Student: This site on a Burkholderiaceae PadR family transcriptional regulator mixes greasy methionine, valine and isoleucine side chains with acids and arginines. How does a nanobody cover the greasy parts without stranding a charge? Here are the sequences, each numbered sequentially rather than by an antibody scheme.

Target: MKRQFLGLLARVYVLQFALEVPATVAMLADMLLQYGFQVDIGTVRPLLRTLQMEGYLESVLRDGIGRVYQLTERGREELAASRQHIDELHRRLHAELPTPDTPREA

Starting nanobody: QVKLEESGGGLVQAGRSLRLSCAASEHFDSSDLIGWFRQAPGKERESVAVIFVSNGSTSYADSVKGRFTISRDNAKKTLYLQMNSLKPEDTAVYYCAAYRLGRRTPFSWGQGTQVTVSS

A model of the two together, with the target as the first chain:
Amino acid sequence: MKRQFLGLLARVYVLQFALEVPATVAMLADMLLQYGFQVDIGTVRPLLRTLQMEGYLESVLRDGIGRVYQLTERGREELAASRQHIDELHRRLHAELPTPDTPREA
Amino acid sequence: QVKLEESGGGLVQAGRSLRLSCAASEHFDSSDLIGWFRQAPGKERESVAVIFVSNGSTSYADSVKGRFTISRDNAKKTLYLQMNSLKPEDTAVYYCAAYRLGRRTPFSWGQGTQVTVSS
């Protein structure tokens, strides 16, 4: 799969995880690794910064822990929209393909 | 991996209280985060109250702030959730969880305990 497409999916996984639990960048990187992304904190930190700038995440700095992220209301809306698109794609990919003029099954 | 068992759920009237308990097979000191999560029918699982183990800092969902209190007894390897002023919206299966950074399966979950709050 192309790295650009996987990067777009990683945004959705980050939003989903941040919806479920207040998370550090280390926790988010760990979860992405569990889903098969080849990432580290250095690749995840810019993604989180971008999601913050877009208004989807907010964070607070906690002494001895670091920055902790959670979804904003806009982030919840963006995640819901992303789920709709993924559901539509899933439905499309599993739709029966048109049958060409080919030999019939036995 | 730590084994977690929840107890204390049940059916209660709105405005009443419940206390949930979670027994762990290991001391919590090896975890990075421990806490209570819930999942209502048709909704995503969400954190309710968590402890960041390294410094004892807590975080609560906005919907439960002022009503719920997380606490722990390290000697008994037990995590508690005191749930006051319960609302029908608090109806869910409540899970105890422990998170360990860098593990292949970083979350350990209990089996859950049902809390049902009637009007």

Tutor: We can compare each mutated nanobody with its parent, the best design so far. All structures and outcomes here are a model's predictions, plausible but unmeasured.

Student: Does binding get worse or better with R104G?

Tutor: Better, most likely, so this becomes the parent. In CDR3, Arg104 only grazes the target's Gln34, whereas Gly104 and its neighbour Arg103 both make backbone hydrogen bonds to the target's Asp30. Shedding the long side chain may let the loop settle against that acid.

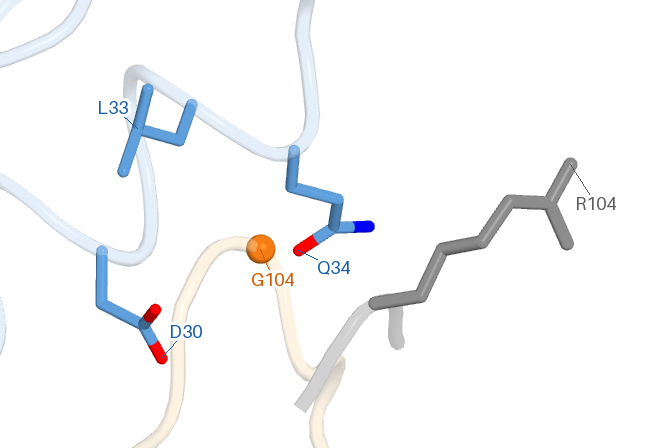
R104G near target Asp30, Leu33 and Gln34, with the old side chain gray, the new residue orange and target residues blue. Throughout, dashed lines are the polar contacts of just the one model drawn; only those that persist from model to model count as bonds in the text.

Student: Does L101V leave affinity intact?

Tutor: No, predicted affinity drops sharply. Leu101 in CDR3 rests on the target's Ala26, Met27 and Asp30. Valine loses Ala26, and the binder's Thr105 loses its backbone bond to Asp30. A shorter side chain, branched next to the backbone, may seat the loop poorly.

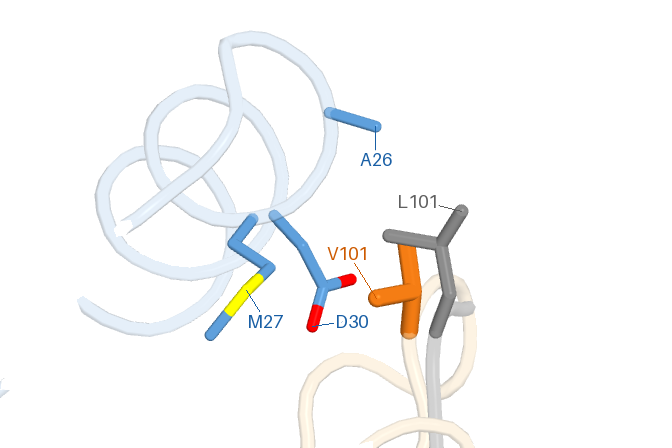
L101V beside target Ala26, Met27 and Asp30.

Student: How would you describe the impact of L101Q?

Tutor: Negligible, most likely, and the parent stays. Glutamine keeps only the target's Ala26, while the binder's Ser47 and Ser54 gain hydrogen bonds elsewhere. Reach may matter more here than greasiness.

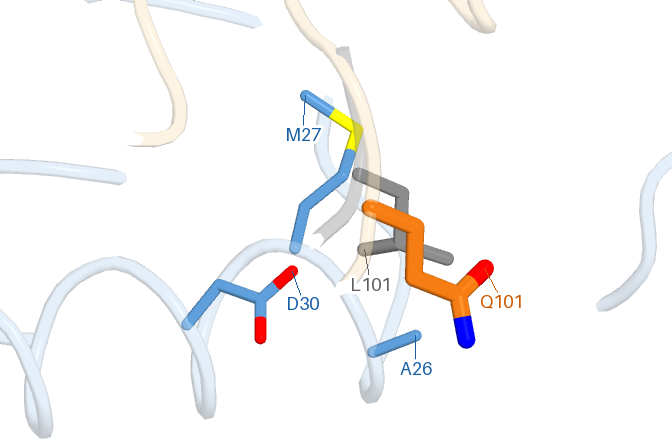
L101Q beside target Ala26, Met27 and Asp30.

Student: Up, down, or flat: binding after S57R with Y99R?

Tutor: Far down, in the prediction. Ser57 in CDR2 hydrogen-bonds to the target's Arg62, while Tyr99 in CDR3 lies against its Met27 and bonds to Asp30. The variant has no reliable placement. Charge repulsion near Arg62 or the missing ring could each be responsible.

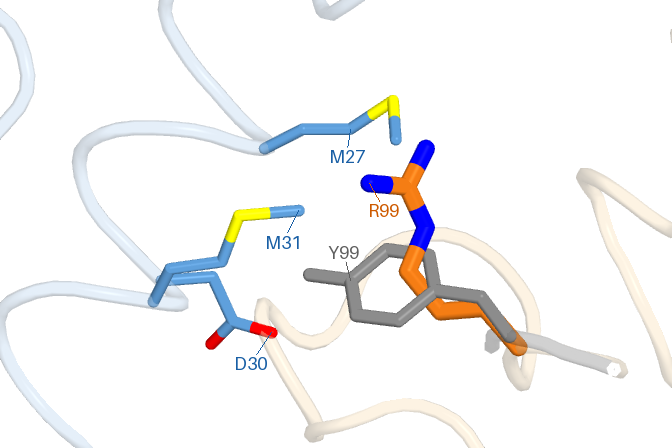
Y99R overlaid on the parent's pose, with target Met27, Asp30 and Met31.

Student: True or false: L33V changes binding very little.

Tutor: False; predicted binding deteriorates greatly. The binder's Leu33, in CDR1, covers the target's Val21 and Met27. With valine, no convincing complex emerges, perhaps because it falls short of that hydrophobic patch.

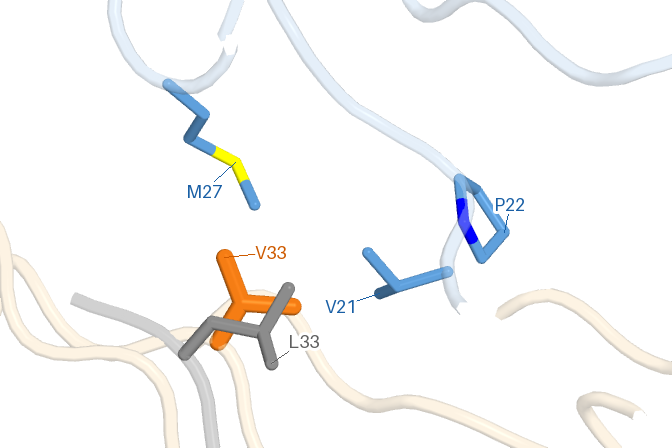
L33V near target Val21, Pro22 and Met27.

Student: Is binding worse or better with R103L?

Tutor: Worse, most likely. The backbone of Arg103 bonds to the target's Asp30; leucine merely brushes that acid, and the binder's Thr105 loses its bond there too. A positive side chain plausibly suits this acidic neighbourhood better.

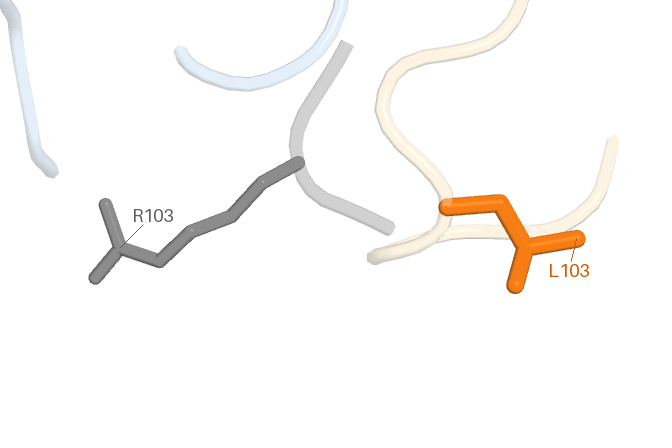
R103L, with no target residue close enough to draw.

Student: Does affinity survive T58I?

Tutor: No, it is predicted to fall steeply. Thr58 in CDR2 makes a backbone hydrogen bond to the target's Arg62, which isoleucine hardly reaches. The binder shifts, taking its Phe52 off Arg62 and its Phe107 off the target's Met31. The small polar side chain may help position CDR2.

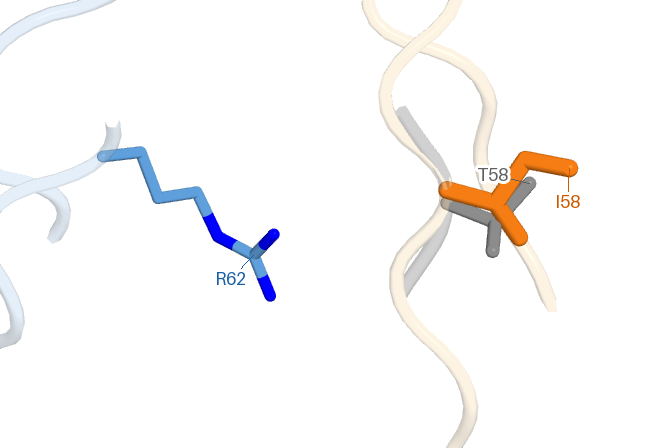
T58I beside target Arg62.

Student: What is the impact of Y99L with L101I?

Tutor: Strongly negative, most likely. Both original residues lie against the target's Met27 and Asp30, and the variant finds no dependable pose. It gives up tyrosine's ring and hydroxyl and adds valine-like branching at 101, so either mutation could be responsible.

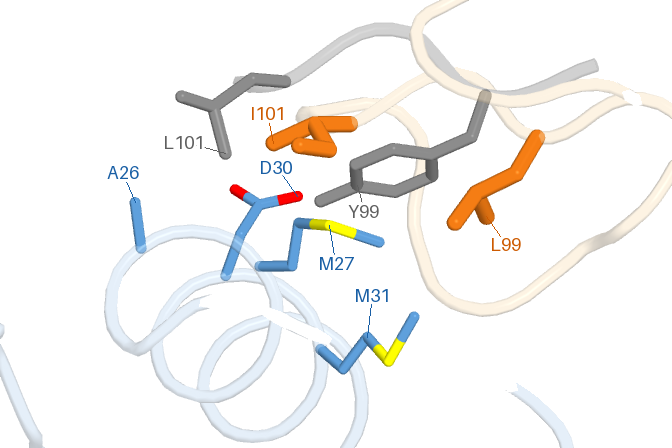
Y99L and L101I near target Ala26, Met27, Asp30 and Met31.

Student: Up, down, or flat after L33M?

Tutor: Well down, by prediction. Methionine still covers the target's Val21 and Met27, but the binder's Tyr99, Arg103 and Gly104 lose contacts with the target's Asp30. Since valine also fares badly, leucine's particular shape may support CDR3.

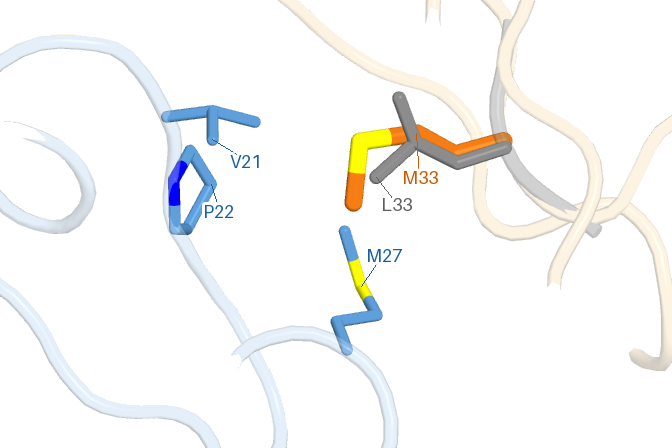
L33M near target Val21, Pro22 and Met27.

Student: True or false: F107M makes little difference.

Tutor: False; modelled binding weakens. Phe107 in CDR3 sits against the target's Val21 and Met31, while methionine holds no lasting contact. A broad, rigid ring probably spans that greasy surface better than a flexible chain.

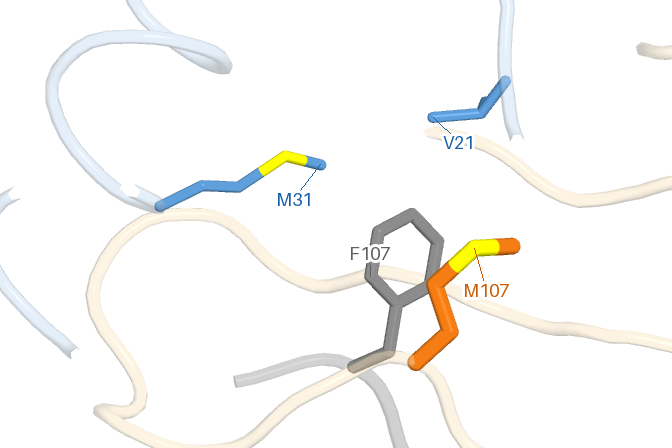
F107M near target Val21 and Met31.

Student: Does binding get worse or better with S54A plus G104A?

Tutor: Better, most likely, and both are carried forward. In CDR2, Ala54 nestles against the target's Ile65, which serine only skims. Ala104 keeps the backbone bond to the target's Asp30 and adds packing against Phe17, Asp30 and Met31. The binder's Tyr99 loses its hydrogen bond but now reaches the target's Val21. Both alanines plausibly fill small gaps, though their contributions cannot be separated.

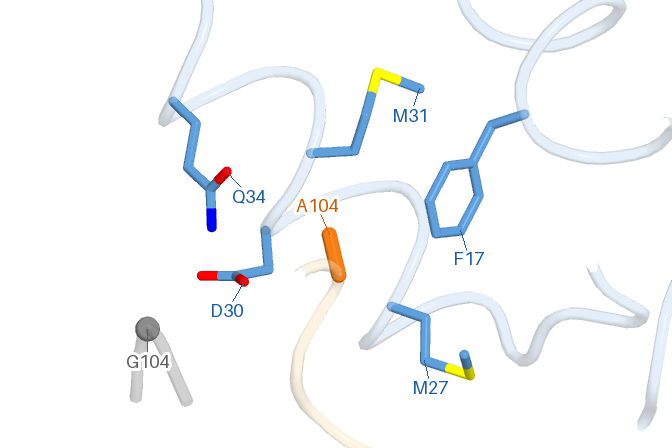
G104A among target Phe17, Met27, Asp30, Met31 and Gln34.

Student: Does T58K leave affinity intact?

Tutor: No, expected affinity drops a long way. Lysine retains threonine's backbone bond to the target's Arg62, so the contacts do not explain the loss.

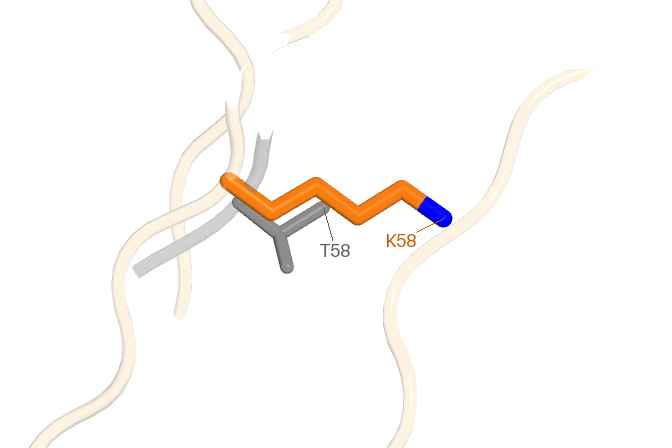
T58K, with no target residue close enough to draw.

Student: How would you describe the impact of N55R with Y99I?

Tutor: Very negative, most likely. Asn55 in CDR2 hydrogen-bonds to the backbone of the target's Asp63, and Tyr99 covers its Val21 and Met27. The variant cannot be placed with confidence. The missing tyrosine is again a suspect, but always alongside another mutation.

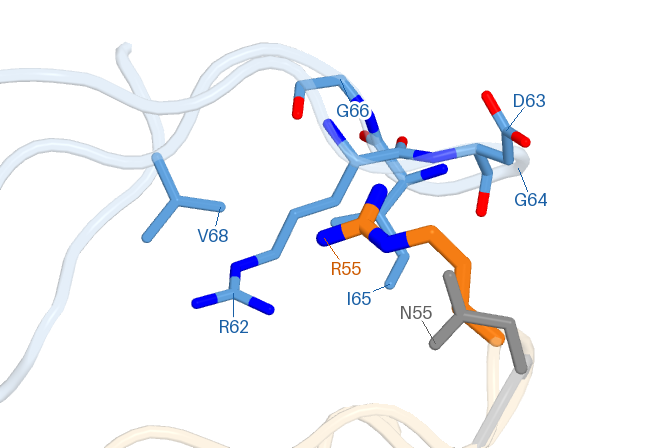
N55R overlaid on the parent's pose, with target Arg62, Asp63, Gly64, Ile65, Gly66 and Val68.

Student: Up, down, or flat after F52Y with L101R?

Tutor: Down, the model suggests. Tyrosine keeps the CDR2 phenylalanine's packing against the target's Arg62, Ile65 and Val68. In this parent, Leu101 touches the target's Ile65 and bonds through its backbone to Thr24; arginine trades both for a bond to the backbone of the target's Gly64. The binder's Thr58 and Ser59 also lose hydrogen bonds. Either mutation might be the cause.

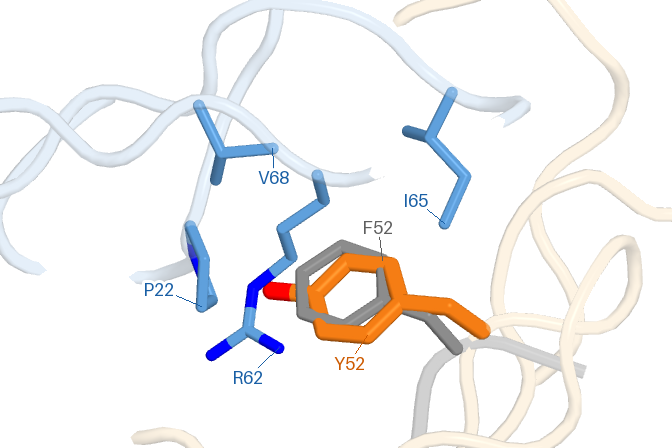
F52Y among target Pro22, Arg62, Ile65 and Val68.

Student: True or false: R100V changes binding very little.

Tutor: False; predicted binding declines. Arg100 scarcely meets the target's Met27, and valine makes no stable contact. Yet the binder's Tyr99 leaves the target's Val21, and its Ser59 loses a bond to the target's Gln70, so arginine may act indirectly, by shaping CDR3.

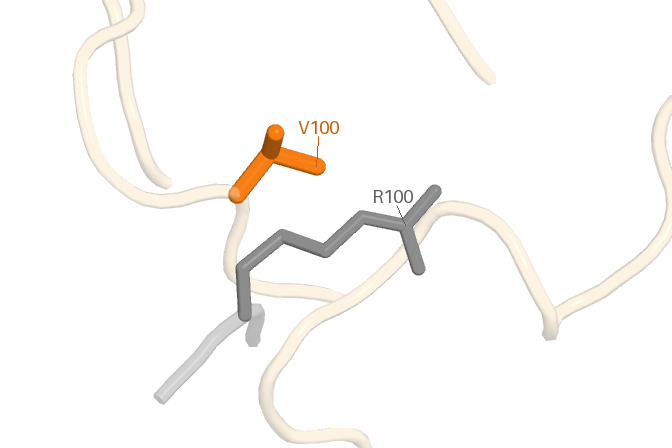
R100V, with no target residue close enough to draw.

Student: Is binding worse or better with F52S plus T58V?

Tutor: Much worse, most likely, with no trustworthy pose. Serine removes the ring covering the target's Arg62, Ile65 and Val68, while valine removes the hydroxyl at 58, where other replacements also fare poorly. Either could suffice.

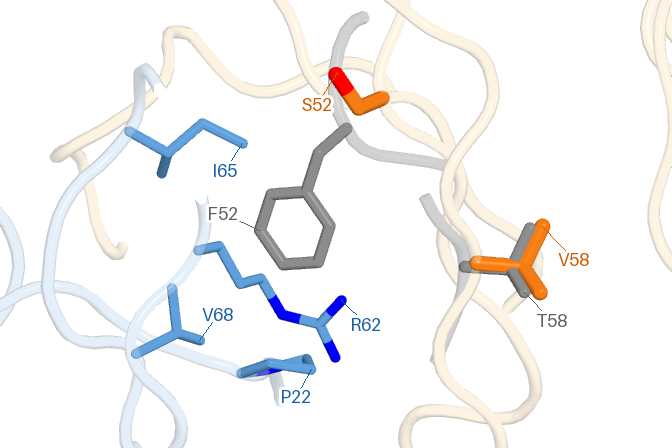
F52S and T58V overlaid on the parent's pose, with target Pro22, Arg62, Ile65 and Val68.

Student: Does affinity hold with F52W and A104N?

Tutor: No, it falls heavily in the prediction, and no credible complex forms. Phe52 already fits against the target's Ile65 and Val68, and Ala104 against its Phe17 and Met31. Both replacements are bigger, so crowding at either spot is plausible.

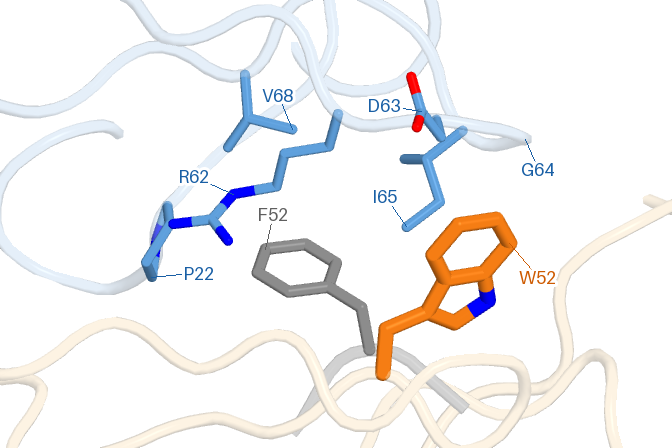
F52W overlaid on the parent's pose, with target Pro22, Arg62, Asp63, Gly64, Ile65 and Val68.

Student: What is the impact of S57D?

Tutor: Positive, most likely, and it is kept. Serine's hydrogen bond to the target's Arg62 becomes a salt bridge. Pairing opposite charges apparently outweighs losing the backbone bond from the binder's Thr58 to that same arginine.

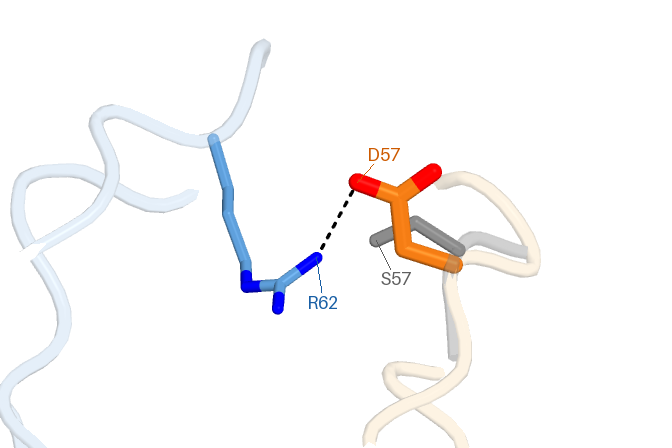
S57D beside target Arg62.

Student: Which design comes out best overall?

Tutor: That one, with predicted binding far better than the start's and a confidently modelled interface. It carries S54A, S57D and R104A, the last reached by way of glycine.

Final nanobody: QVKLEESGGGLVQAGRSLRLSCAASEHFDSSDLIGWFRQAPGKERESVAVIFVANGDTSYADSVKGRFTISRDNAKKTLYLQMNSLKPEDTAVYYCAAYRLGRATPFSWGQGTQVTVSS

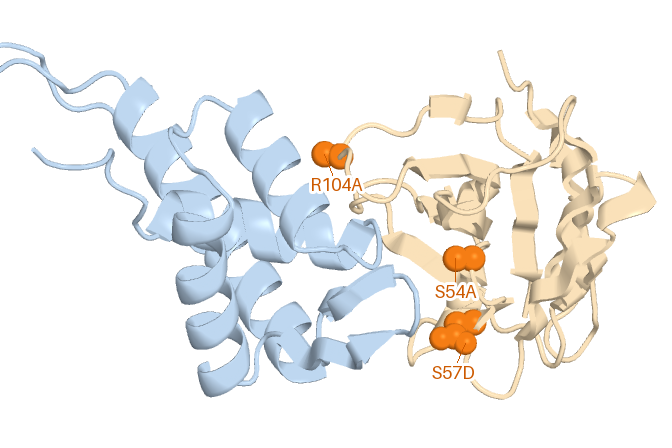
The whole final complex, target pale blue and binder pale orange, with side chains that differ from the start as orange spheres.

Student: So what does this target want from a binder?

Tutor: The predictions favor close-fitting hydrophobic cover with matched charges nearby. The binder's Leu33, Phe37 and Tyr99 gather around the target's Val21, with the tyrosine also on Met27. Its Phe52 and Ala54 cover the target's Ile65, and its small Ala104 fits against the target's Phe17 and Met31.

For charge, they favor an acid at binder position 57 facing the target's Arg62, and arginine at 103, which ends up salt-bridged to the target's Asp30. The framework adds backbone bonds from Ser47 and a salt bridge from Glu46 to the target's Arg76, though neither position is varied here.

They disfavor replacing the binder's Leu33, Thr58, Arg100 or Phe107, or putting valine at 101, where leucine or glutamine serves. Replacing Phe52 or Tyr99 also looks risky, but that evidence comes only from paired mutations.